# Side-chain swaps in a nanobody against a Streptomyces DUF6193 protein

A histidine on a loop between strands marks this site, with tryptophans and arginines on the helices nearby. It belongs to the target, a DUF6193 family natural product biosynthesis protein from an unclassified Streptomyces, possibly shown here as a single domain.

Target sequence: MNVNEETRAAVVEAQWIDRRRTWADGLERLGPKVWRLGTIAVLEAAHAHPLLRQLYPYTSHCHVHFSSTTRFPYEVAVPFVIPLPDGRFRVVRRDPFGEVGEVATAGEAVDLVAAHAPPSLRLATTGLPMDA

Starting nanobody (VHH): QVQLQESGGGLVQAGGSLRLSCAASERLDDIDDIGWFRQAPGREREFLAQIEMELGDTYYAESVKDRTTISRDNAKNTVYLEMNNLNADDTGIYFCAAINFKKGPSYDEYAYWGQGTQVTVSS

In silico complex, binder last:
């Protein structure tokens, strides 16, 4: 691992901590809603996932995306997760665009995201394809 | 459908500041994200900043993050872009744009755009 890869890995890990802290603080300030709790659960499950942890998480509204880049423009090659008002989770693929499925738990959602990772997925921690 | 209108552009002296407004036709609570972009002549459109409406959280392009602030006023259905220490490279047309997932599930697809407001930085 060269110095640049160590720096990127630290930036990615800091982003996971920041996203989880931001949503926890948001929940405290704004109160619980099912989808706010869902977003937190997805961030926790994905941060624990050995592949997704190597991607750069960002949130838009309550949706959780996983980017191969650490700054805009984001490069999203895996599905993103939508926490639903009924407590379930919708997983949506961008290319080809479509719903992958709806599942009951954040863990199941994260597993679906990872299962749809392309072989050439570029990792945010290295800036290089996963299969390089 | 979201309609957006930018205002606050014009001529600014180098080293000065600008404050742009993006007035939305909908309540901000009904919009997912609002972003600011700019485009200089002959260049591609450049992302500057984004605010997401669930938490009010903000994101900034690295090149401008130290001198740029995006904010909102829900009562006025308006998002603002403030930028300090302007230089000639900041000259261009500034656009606000919105993400509303009713049009699609992608966070990266700004579907609604304002007309733009010209900012010109003089030396």
């Amino acid at each position: 691992m060269n110095v640049n890869e160590e720096t990127r890995a630290a930036v990615v890990e800091a982003q996971w901590i920041d996203r989880r802290r931001t949503w926890a603080d948001g929940l405290e300030r704004l109160g619980p809603k099912v989808w706010r709790l869902g977003t937190i659960a997805v961030l926790e499950a994905a941060h624990a996932h050995p592949l997704l942890r190597q991607l750069y998480p960002y949130t838009s509204h309550c949706h959780v995306h996983f980017s191969s880049t650490t700054r805009f423009p984001y490069e999203v090659a895996v599905p993103f997760v939508i926490p639903l008002p009924d407590g379930r989770f919708r997983v949506v693929r961008r290319d080809p665009f479509g719903e992958v499925g709806e599942v009951a738990t954040a863990g199941e959602a994260v597993d679906l995201v990872a299962a749809h990772a392309p072989p050439s997925l570029r990792l945010a921690t290295t800036g290089l394809p996963m299969d390089a | 459908q979201v309609q957006l209108q930018e205002s606050g552009g014009g001529l600014v002296q180098a080293g000065g500041s600008l404050r742009l407004s993006c007035a939305a036709s909908e309540r901000l609570d009904d919009i997912d994200d609002i972003g600011w972009f700019r485009q200089a002549p002959g260049r591609e459109r450049e992302f500057l900043a984004q605010i997401e409406m669930e938490l009010g959280d903000t994101y900034y392009a690295e090149s401008v993050k130290d001198r740029t602030t995006i904010s909102r006023d829900n009562a006025k259905n308006t998002v603002y872009l403030e930028m300090n220490n302007l230089n000639a490279d900041d000259t261009g047309i500034y656009f606000c744009a919105a993400i509303n997932f009713k049009k699609g599930p992608s966070y990266d697809e700004y579907a609604y755009w304002g007309q733009g407001t010209q900012v010109t930085v003089s030396s």

Every structure and binding effect described here comes from computation, not from experiment. Numbering is sequential along each chain and follows no antibody scheme.

In the starting model, the binder's CDR1 lies against target Ser60 and His61, CDR2 reaches the helices bearing Arg19, Trp23 and Arg36, and CDR3 covers the area around Phe80, Arg94 and Phe97. Each candidate is made from the running best and compared with it. Swaps always refer to the binder.

## 1. Positions 54, 55, 57 and 107

With glutamate 54 to valine, leucine 55 to valine, aspartate 57 to leucine and tyrosine 107 to methionine, the candidate is predicted to bind more weakly. No dependable complex emerges. In CDR2, Glu54 and Asp57 originally form salt bridges with target Arg36 and Arg19, which hydrocarbon side chains cannot reproduce. Leu55 and Tyr107 also provide packing, so the blame cannot be assigned to one swap.

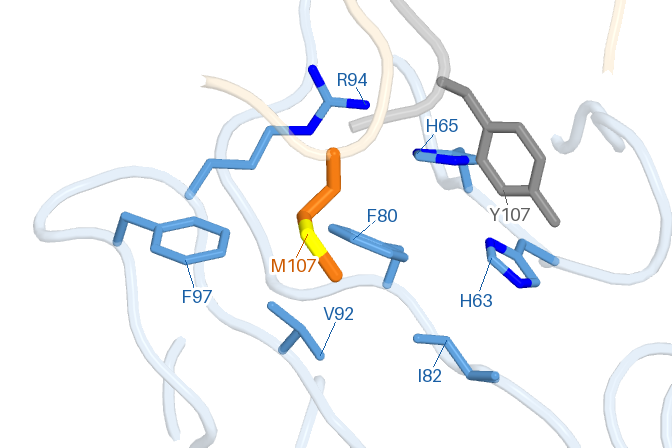
Tyrosine 107 to methionine, overlaid on the earlier pose near target His65, Phe80 and Arg94, with the old side chain gray, the new one orange and target residues blue. Throughout, dashed lines are the polar contacts of just the one model drawn; the text follows the consensus of the predictions, so the two can differ.

## 2. Position 107

Tyrosine 107 to tryptophan is predicted to weaken binding. In the starting design this CDR3 tyrosine rests against target Ser60, His65 and Phe80. The larger indole may fit that space poorly, though the variant's placement is too uncertain to show a clash.

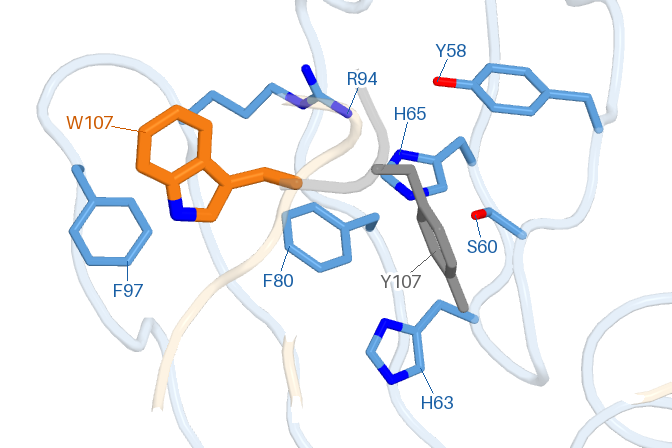
Tyrosine 107 to tryptophan, overlaid on the earlier pose near target Ser60, His65 and Phe80.

## 3. Positions 52, 54, 59 and 108

Weaker binding is predicted for glutamate 52 to valine, glutamate 54 to proline, tyrosine 59 to serine and aspartate 108 to glutamine together. The model cannot settle on an arrangement. Glu52 only grazes target His61, but Glu54 hydrogen-bonds to Trp35 and pairs with Arg36, Tyr59 hydrogen-bonds to Arg19 and Thr59, and Asp108 pairs with Arg94. Any of these groups could be missed, and proline also restricts the CDR2 backbone.

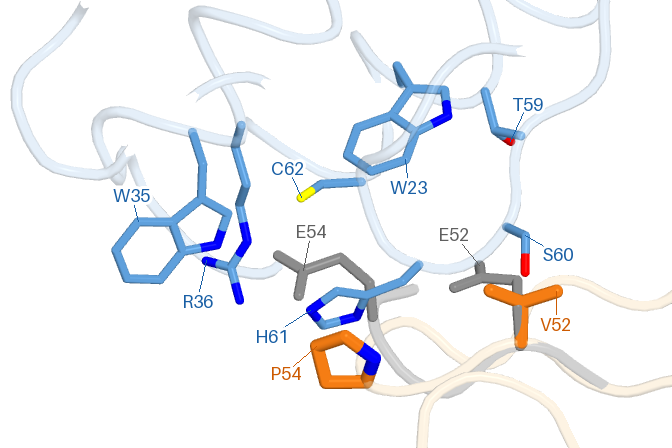
Glutamate 54 to proline and glutamate 52 to valine, overlaid on the earlier pose near target Trp35, Arg36 and His61.

## 4. Positions 55 and 108

This candidate combines leucine 55 to glutamine with aspartate 108 to isoleucine and is predicted to bind more weakly. Leu55 normally nestles against target Thr22, Trp23 and Gly26, a helical surface that plausibly suits a nonpolar side chain better than an amide. Isoleucine also removes the charge facing target Arg94. With no reliable pose, the two effects remain entangled.

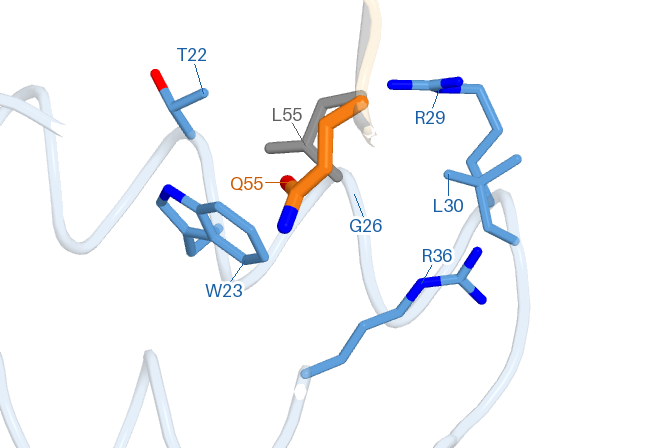
Leucine 55 to glutamine, overlaid on the earlier pose near target Thr22, Trp23 and Gly26.

## 5. Positions 32 and 107

Aspartate 32 to isoleucine plus tyrosine 107 to leucine lowers the predicted affinity. Asp32 in CDR1 leans on target His61, and Tyr107 lays its ring against His65 and Phe80. Both replacements are branched hydrocarbons, but the candidate docks too ambiguously to reveal which causes trouble.

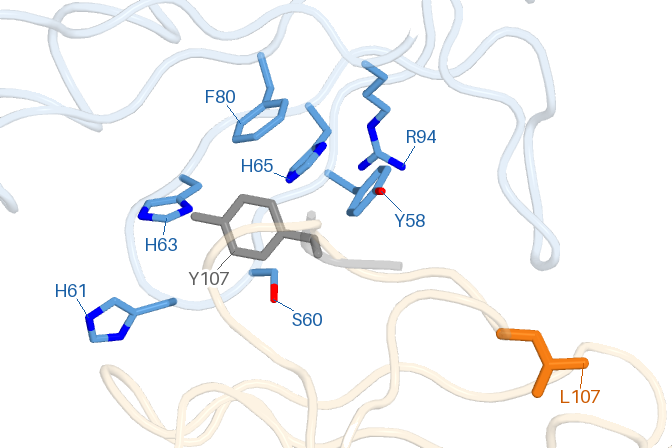
Tyrosine 107 to leucine, overlaid on the earlier pose near target Ser60, His65 and Phe80.

## 6. Positions 34, 57, 105 and 108

Isoleucine 34 to valine, aspartate 57 to isoleucine, proline 105 to tyrosine and aspartate 108 to leucine yield a candidate predicted to bind more weakly. Ile34 has no lasting contact with the target. The other swaps remove the acids paired with target Arg19 and Arg94 and replace a proline that sits on Phe80, Val92 and Phe97. The new contacts cannot be read with confidence.

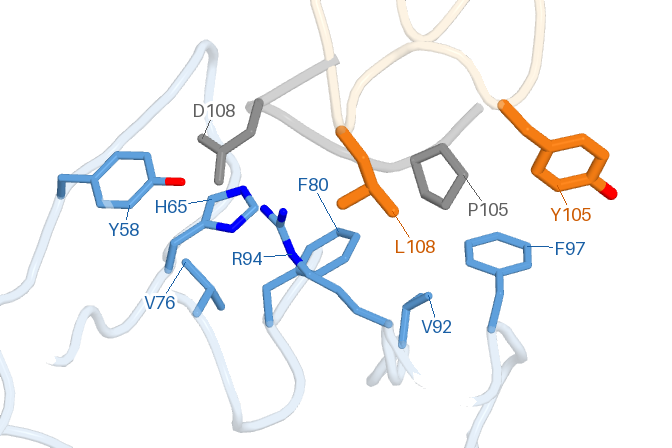
Aspartate 108 to leucine and proline 105 to tyrosine, overlaid on the earlier pose near target Phe80, Arg94 and Phe97.

## 7. Position 107

Tyrosine 107 to isoleucine leaves predicted binding about the same. The side chain trades target Ser60, His65 and Phe80 for Arg94 and Phe97. Elsewhere, binder Phe37 meets target Phe72, Asp57 meets Thr22, and Tyr59 leans on Arg19. These gains may offset the loss, and an aromatic ring at 107 appears dispensable. The starting design remains the running best.

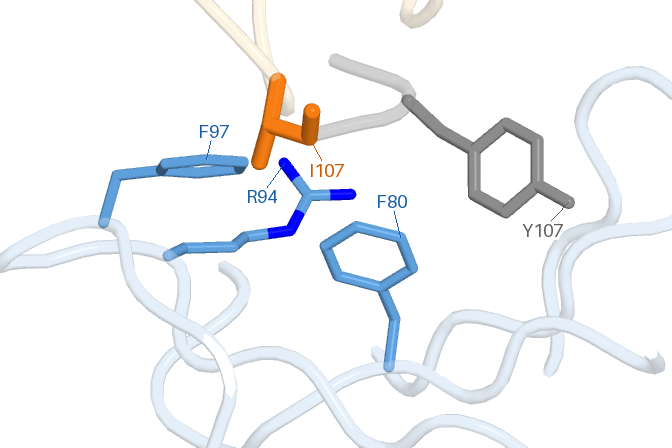
Tyrosine 107 to isoleucine, with the old binder overlaid on the new pose near target Phe80, Arg94 and Phe97.

## 8. Position 105

On its own, proline 105 to tyrosine is predicted to bind more weakly, and no clear pose forms. The compact proline fits against target Phe80, Val92 and Phe97, and a broad ring may crowd them or reshape CDR3. This swap could therefore be enough to explain candidate 6.

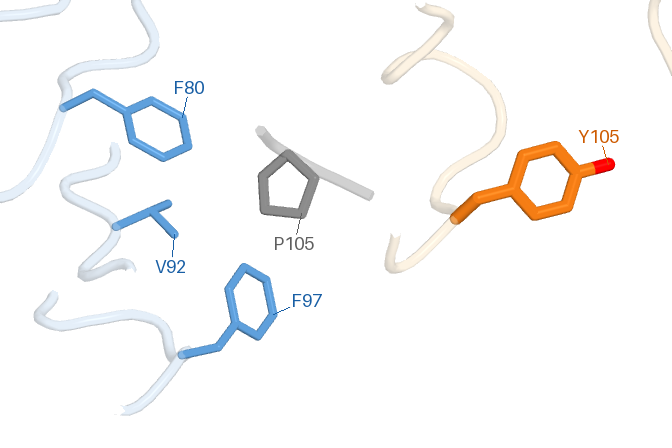
Proline 105 to tyrosine, overlaid on the earlier pose near target Phe80, Val92 and Phe97.

## 9. Positions 54 and 105

The prediction for glutamate 54 to phenylalanine with proline 105 to glycine is weaker binding. Phenylalanine might still contact target Trp23 and His61, but it cannot replace the hydrogen bond to Trp35 or the salt bridge to Arg36. Glycine removes the proline's packing and loosens the loop. No trustworthy structure separates these explanations.

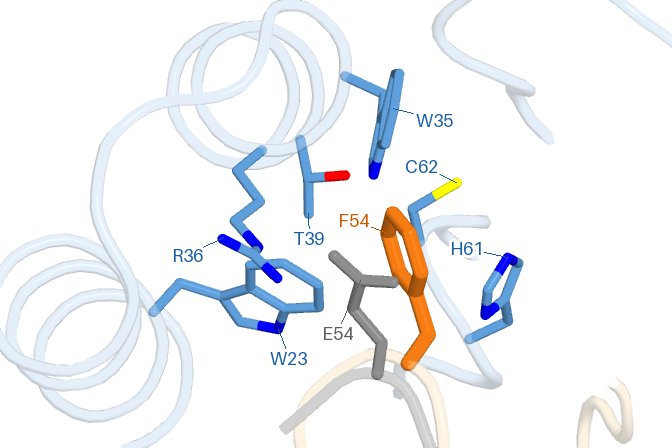
Glutamate 54 to phenylalanine, overlaid on the earlier pose near target Trp23, Trp35 and Arg36.

## 10. Positions 33, 55, 106 and 107

Carrying aspartate 33 to asparagine, leucine 55 to phenylalanine, serine 106 to tryptophan and tyrosine 107 to methionine, this candidate is predicted to bind more weakly. Its placement is unresolved. The swaps alter the hydrogen-bond partner of target Ser60, enlarge the side chain beside Trp23, add bulk where Ser106 has no steady contact, and remove the ring against Phe80. Any could contribute.

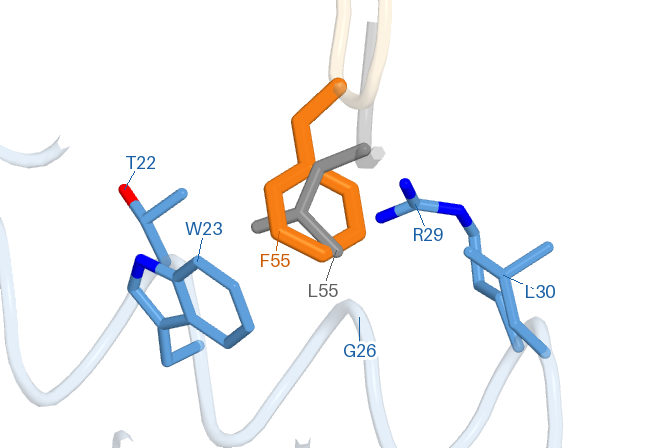
Leucine 55 to phenylalanine near target Thr22, Trp23 and Gly26.

## 11. Position 108

Aspartate 108 to leucine is predicted to bind more tightly. The salt bridge with target Arg94 disappears, but leucine stays against that arginine and also reaches His65 and Val76. The added packing seems to outweigh the ion pair, which may be worth little if exposed to water. The same swap appears in candidate 6, where its companions evidently mask the benefit. Leu108 enters the running best.

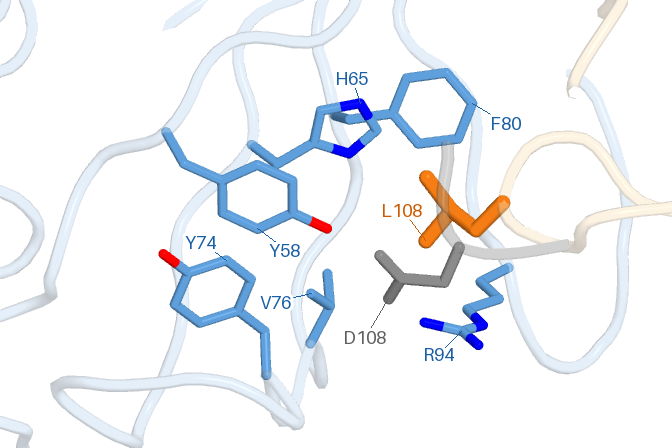
Aspartate 108 to leucine near target His65, Val76 and Arg94.

## 12. Positions 59 and 105

Tighter binding is predicted for tyrosine 59 to arginine together with proline 105 to arginine. Arg59 gives up the hydrogen bonds to target Arg19 and the Thr59 backbone, and only brushes Tyr74. Pro105 has no steady contact in the running best, and neither does its replacement. Binder Glu54 newly touches target Cys62 and Phe101 touches Ile82, but the swapped residues' own contacts do not explain the gain. Both arginines carry forward.

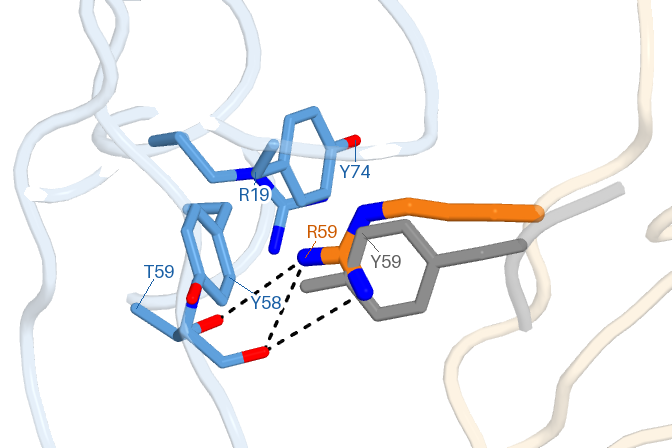
Tyrosine 59 to arginine near target Arg19, Thr59 and Tyr74.

## 13. Positions 33 and 101

Aspartate 33 to asparagine with phenylalanine 101 to isoleucine is predicted to bind much more weakly, with no convincing complex. Asp33 hydrogen-bonds to target Ser60, and a neutral amide is generally a poorer acceptor than a carboxylate. Phe101 in CDR3 lies against target His63 and Ile82, where isoleucine offers less surface. Either loss could dominate.

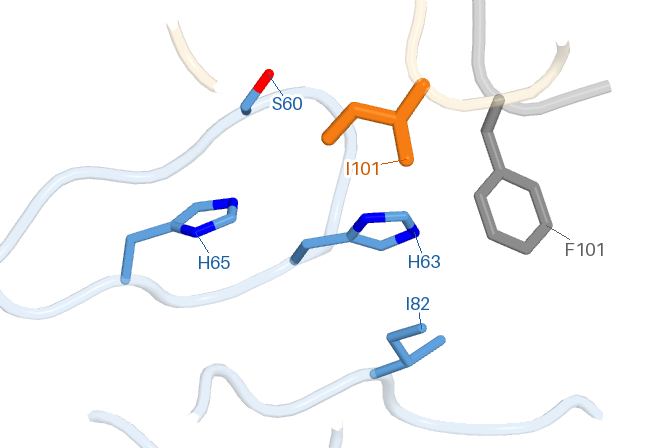
Phenylalanine 101 to isoleucine near target His63, His65 and Ile82.

## 14. Position 33

Aspartate 33 to tyrosine alone sharply reduces predicted affinity and leaves the pose undefined. A bulky ring replaces the short acid that fits against target Ser60 and hydrogen-bonds to it. Together with the asparagine candidates, this suggests that size and perhaps charge matter here, although only tyrosine is tested alone.

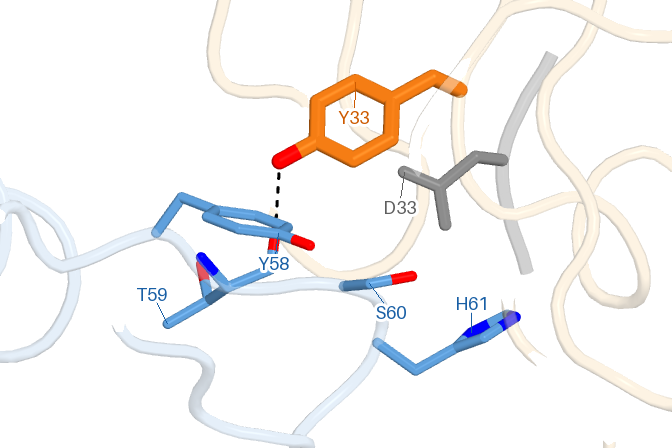
Aspartate 33 to tyrosine near target Thr59, Ser60 and His61.

## 15. Positions 102, 107, 108 and 109

With lysine 102 to arginine, tyrosine 107 to glutamine, leucine 108 to histidine and glutamate 109 to aspartate, the candidate is predicted to bind much more tightly. Arg102 lies against target His61 and hydrogen-bonds to it, where lysine has no stable contact. Gln107 exchanges the tyrosine's packing on Phe80 and Phe97 for a hydrogen bond to Asp95 and a backbone hydrogen bond with Arg94.

Leu108 has already lost its steady contacts in the running best, and histidine only skims target Arg94. Asp109 forms a salt bridge with that arginine, which the glutamate merely grazes, and hydrogen-bonds to Tyr58. Binder Glu52 also settles against target Ser60 and hydrogen-bonds to the His61 backbone, while Phe101 leaves His63 and Ile82. CDR3 appears to rearrange around a polar network, so the credit belongs to the set. All four swaps join the running best.

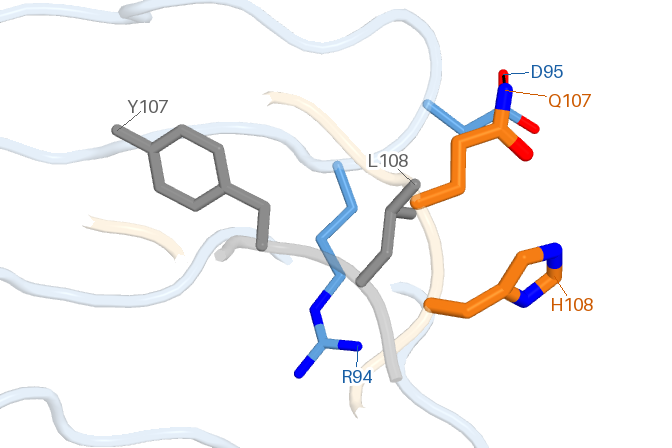
Tyrosine 107 to glutamine and leucine 108 to histidine, with the old binder overlaid on the new pose near target Arg94 and Asp95.

## 16. Positions 55 and 102

Much weaker binding is predicted for leucine 55 to asparagine plus arginine 102 to asparagine. Leu55 covers target Thr22, Trp23 and Gly26 and makes a backbone hydrogen bond with Arg29, while Arg102 reaches His61. Asparagine is probably too polar for the first role and too short for the second, though no reliable pose confirms either idea.

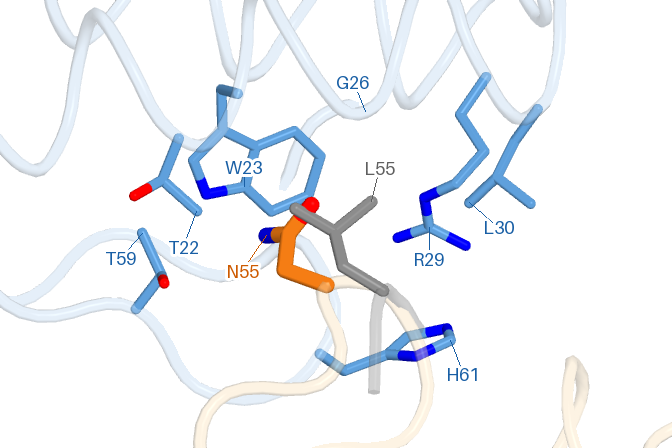
Leucine 55 to asparagine near target Thr22, Trp23, Gly26 and Arg29.

## 17. Positions 52 and 106

After glutamate 52 to glycine and serine 106 to asparagine, the candidate is predicted to bind more weakly. Glycine loses the glutamate's contact with target Ser60 and His61, including the hydrogen bond to the His61 backbone. Asn106 only brushes target Arg94 and Phe97, adding little over serine. Binder Arg102 also loses its hydrogen bond to His61, and Phe101 leaves Phe97. Glu52 may help organize this region, but its swap is not isolated.

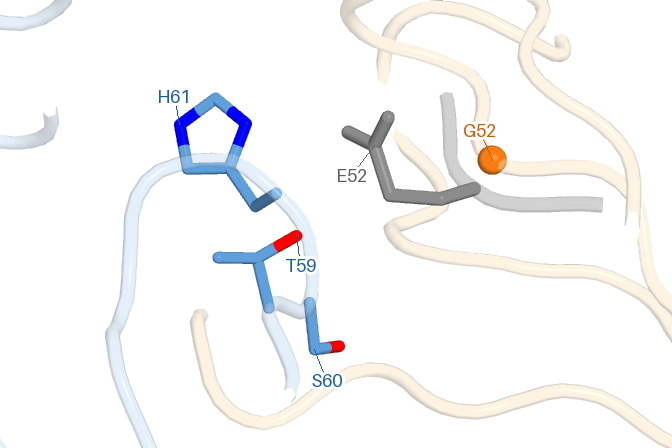
Glutamate 52 to glycine near target Thr59, Ser60 and His61.

## The overall best

Candidate 15 is the overall best, predicted to bind much more tightly than the start and modelled with a confident interface. It carries Arg59, Arg102, Arg105, Gln107, His108 and Asp109.

Final sequence: QVQLQESGGGLVQAGGSLRLSCAASERLDDIDDIGWFRQAPGREREFLAQIEMELGDTRYAESVKDRTTISRDNAKNTVYLEMNNLNADDTGIYFCAAINFRKGRSQHDYAYWGQGTQVTVSS

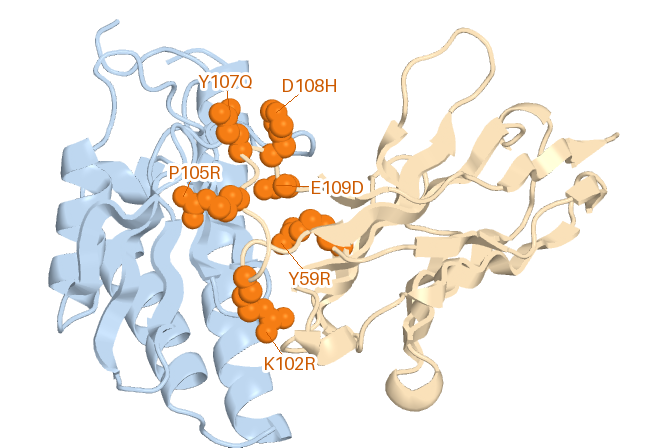
The whole final complex, with the target pale blue, the binder pale orange and the side chains that differ from the start as orange spheres.

## What this target wants from a binder

The predictions favor surrounding target Ser60 and His61 with polar side chains: a short acid at binder position 33, glutamate at 52 and arginine at 102, with Asp32 alongside. Against the helices, they favor acids at 54 and 57 for target Arg36 and Arg19, and leucine at 55 beside Trp23. These CDR2 preferences rest on contacts and combined swaps, so they are less certain than the case for Asp33.

In CDR3, the best model pairs Gln107 with target Arg94 and Asp95, Asp109 with Tyr58 and Arg94, and Arg105 with Phe97. Aromatics supply the packing: binder Phe101 against target His65, Phe80, Arg94 and Phe97, and Phe37, Phe47 and Tyr110 against Phe72. Position 108 needs no acid. Arg59 sits close to the like charge of target Arg19, so it may simply be tolerated.

The predictions argue against tyrosine at 33, against tyrosine at 105 or tryptophan at 107 in the starting loop, and against stripping the CDR2 acids. Because CDR3 contacts shift between designs, each swap there is best judged in the loop that actually carries it.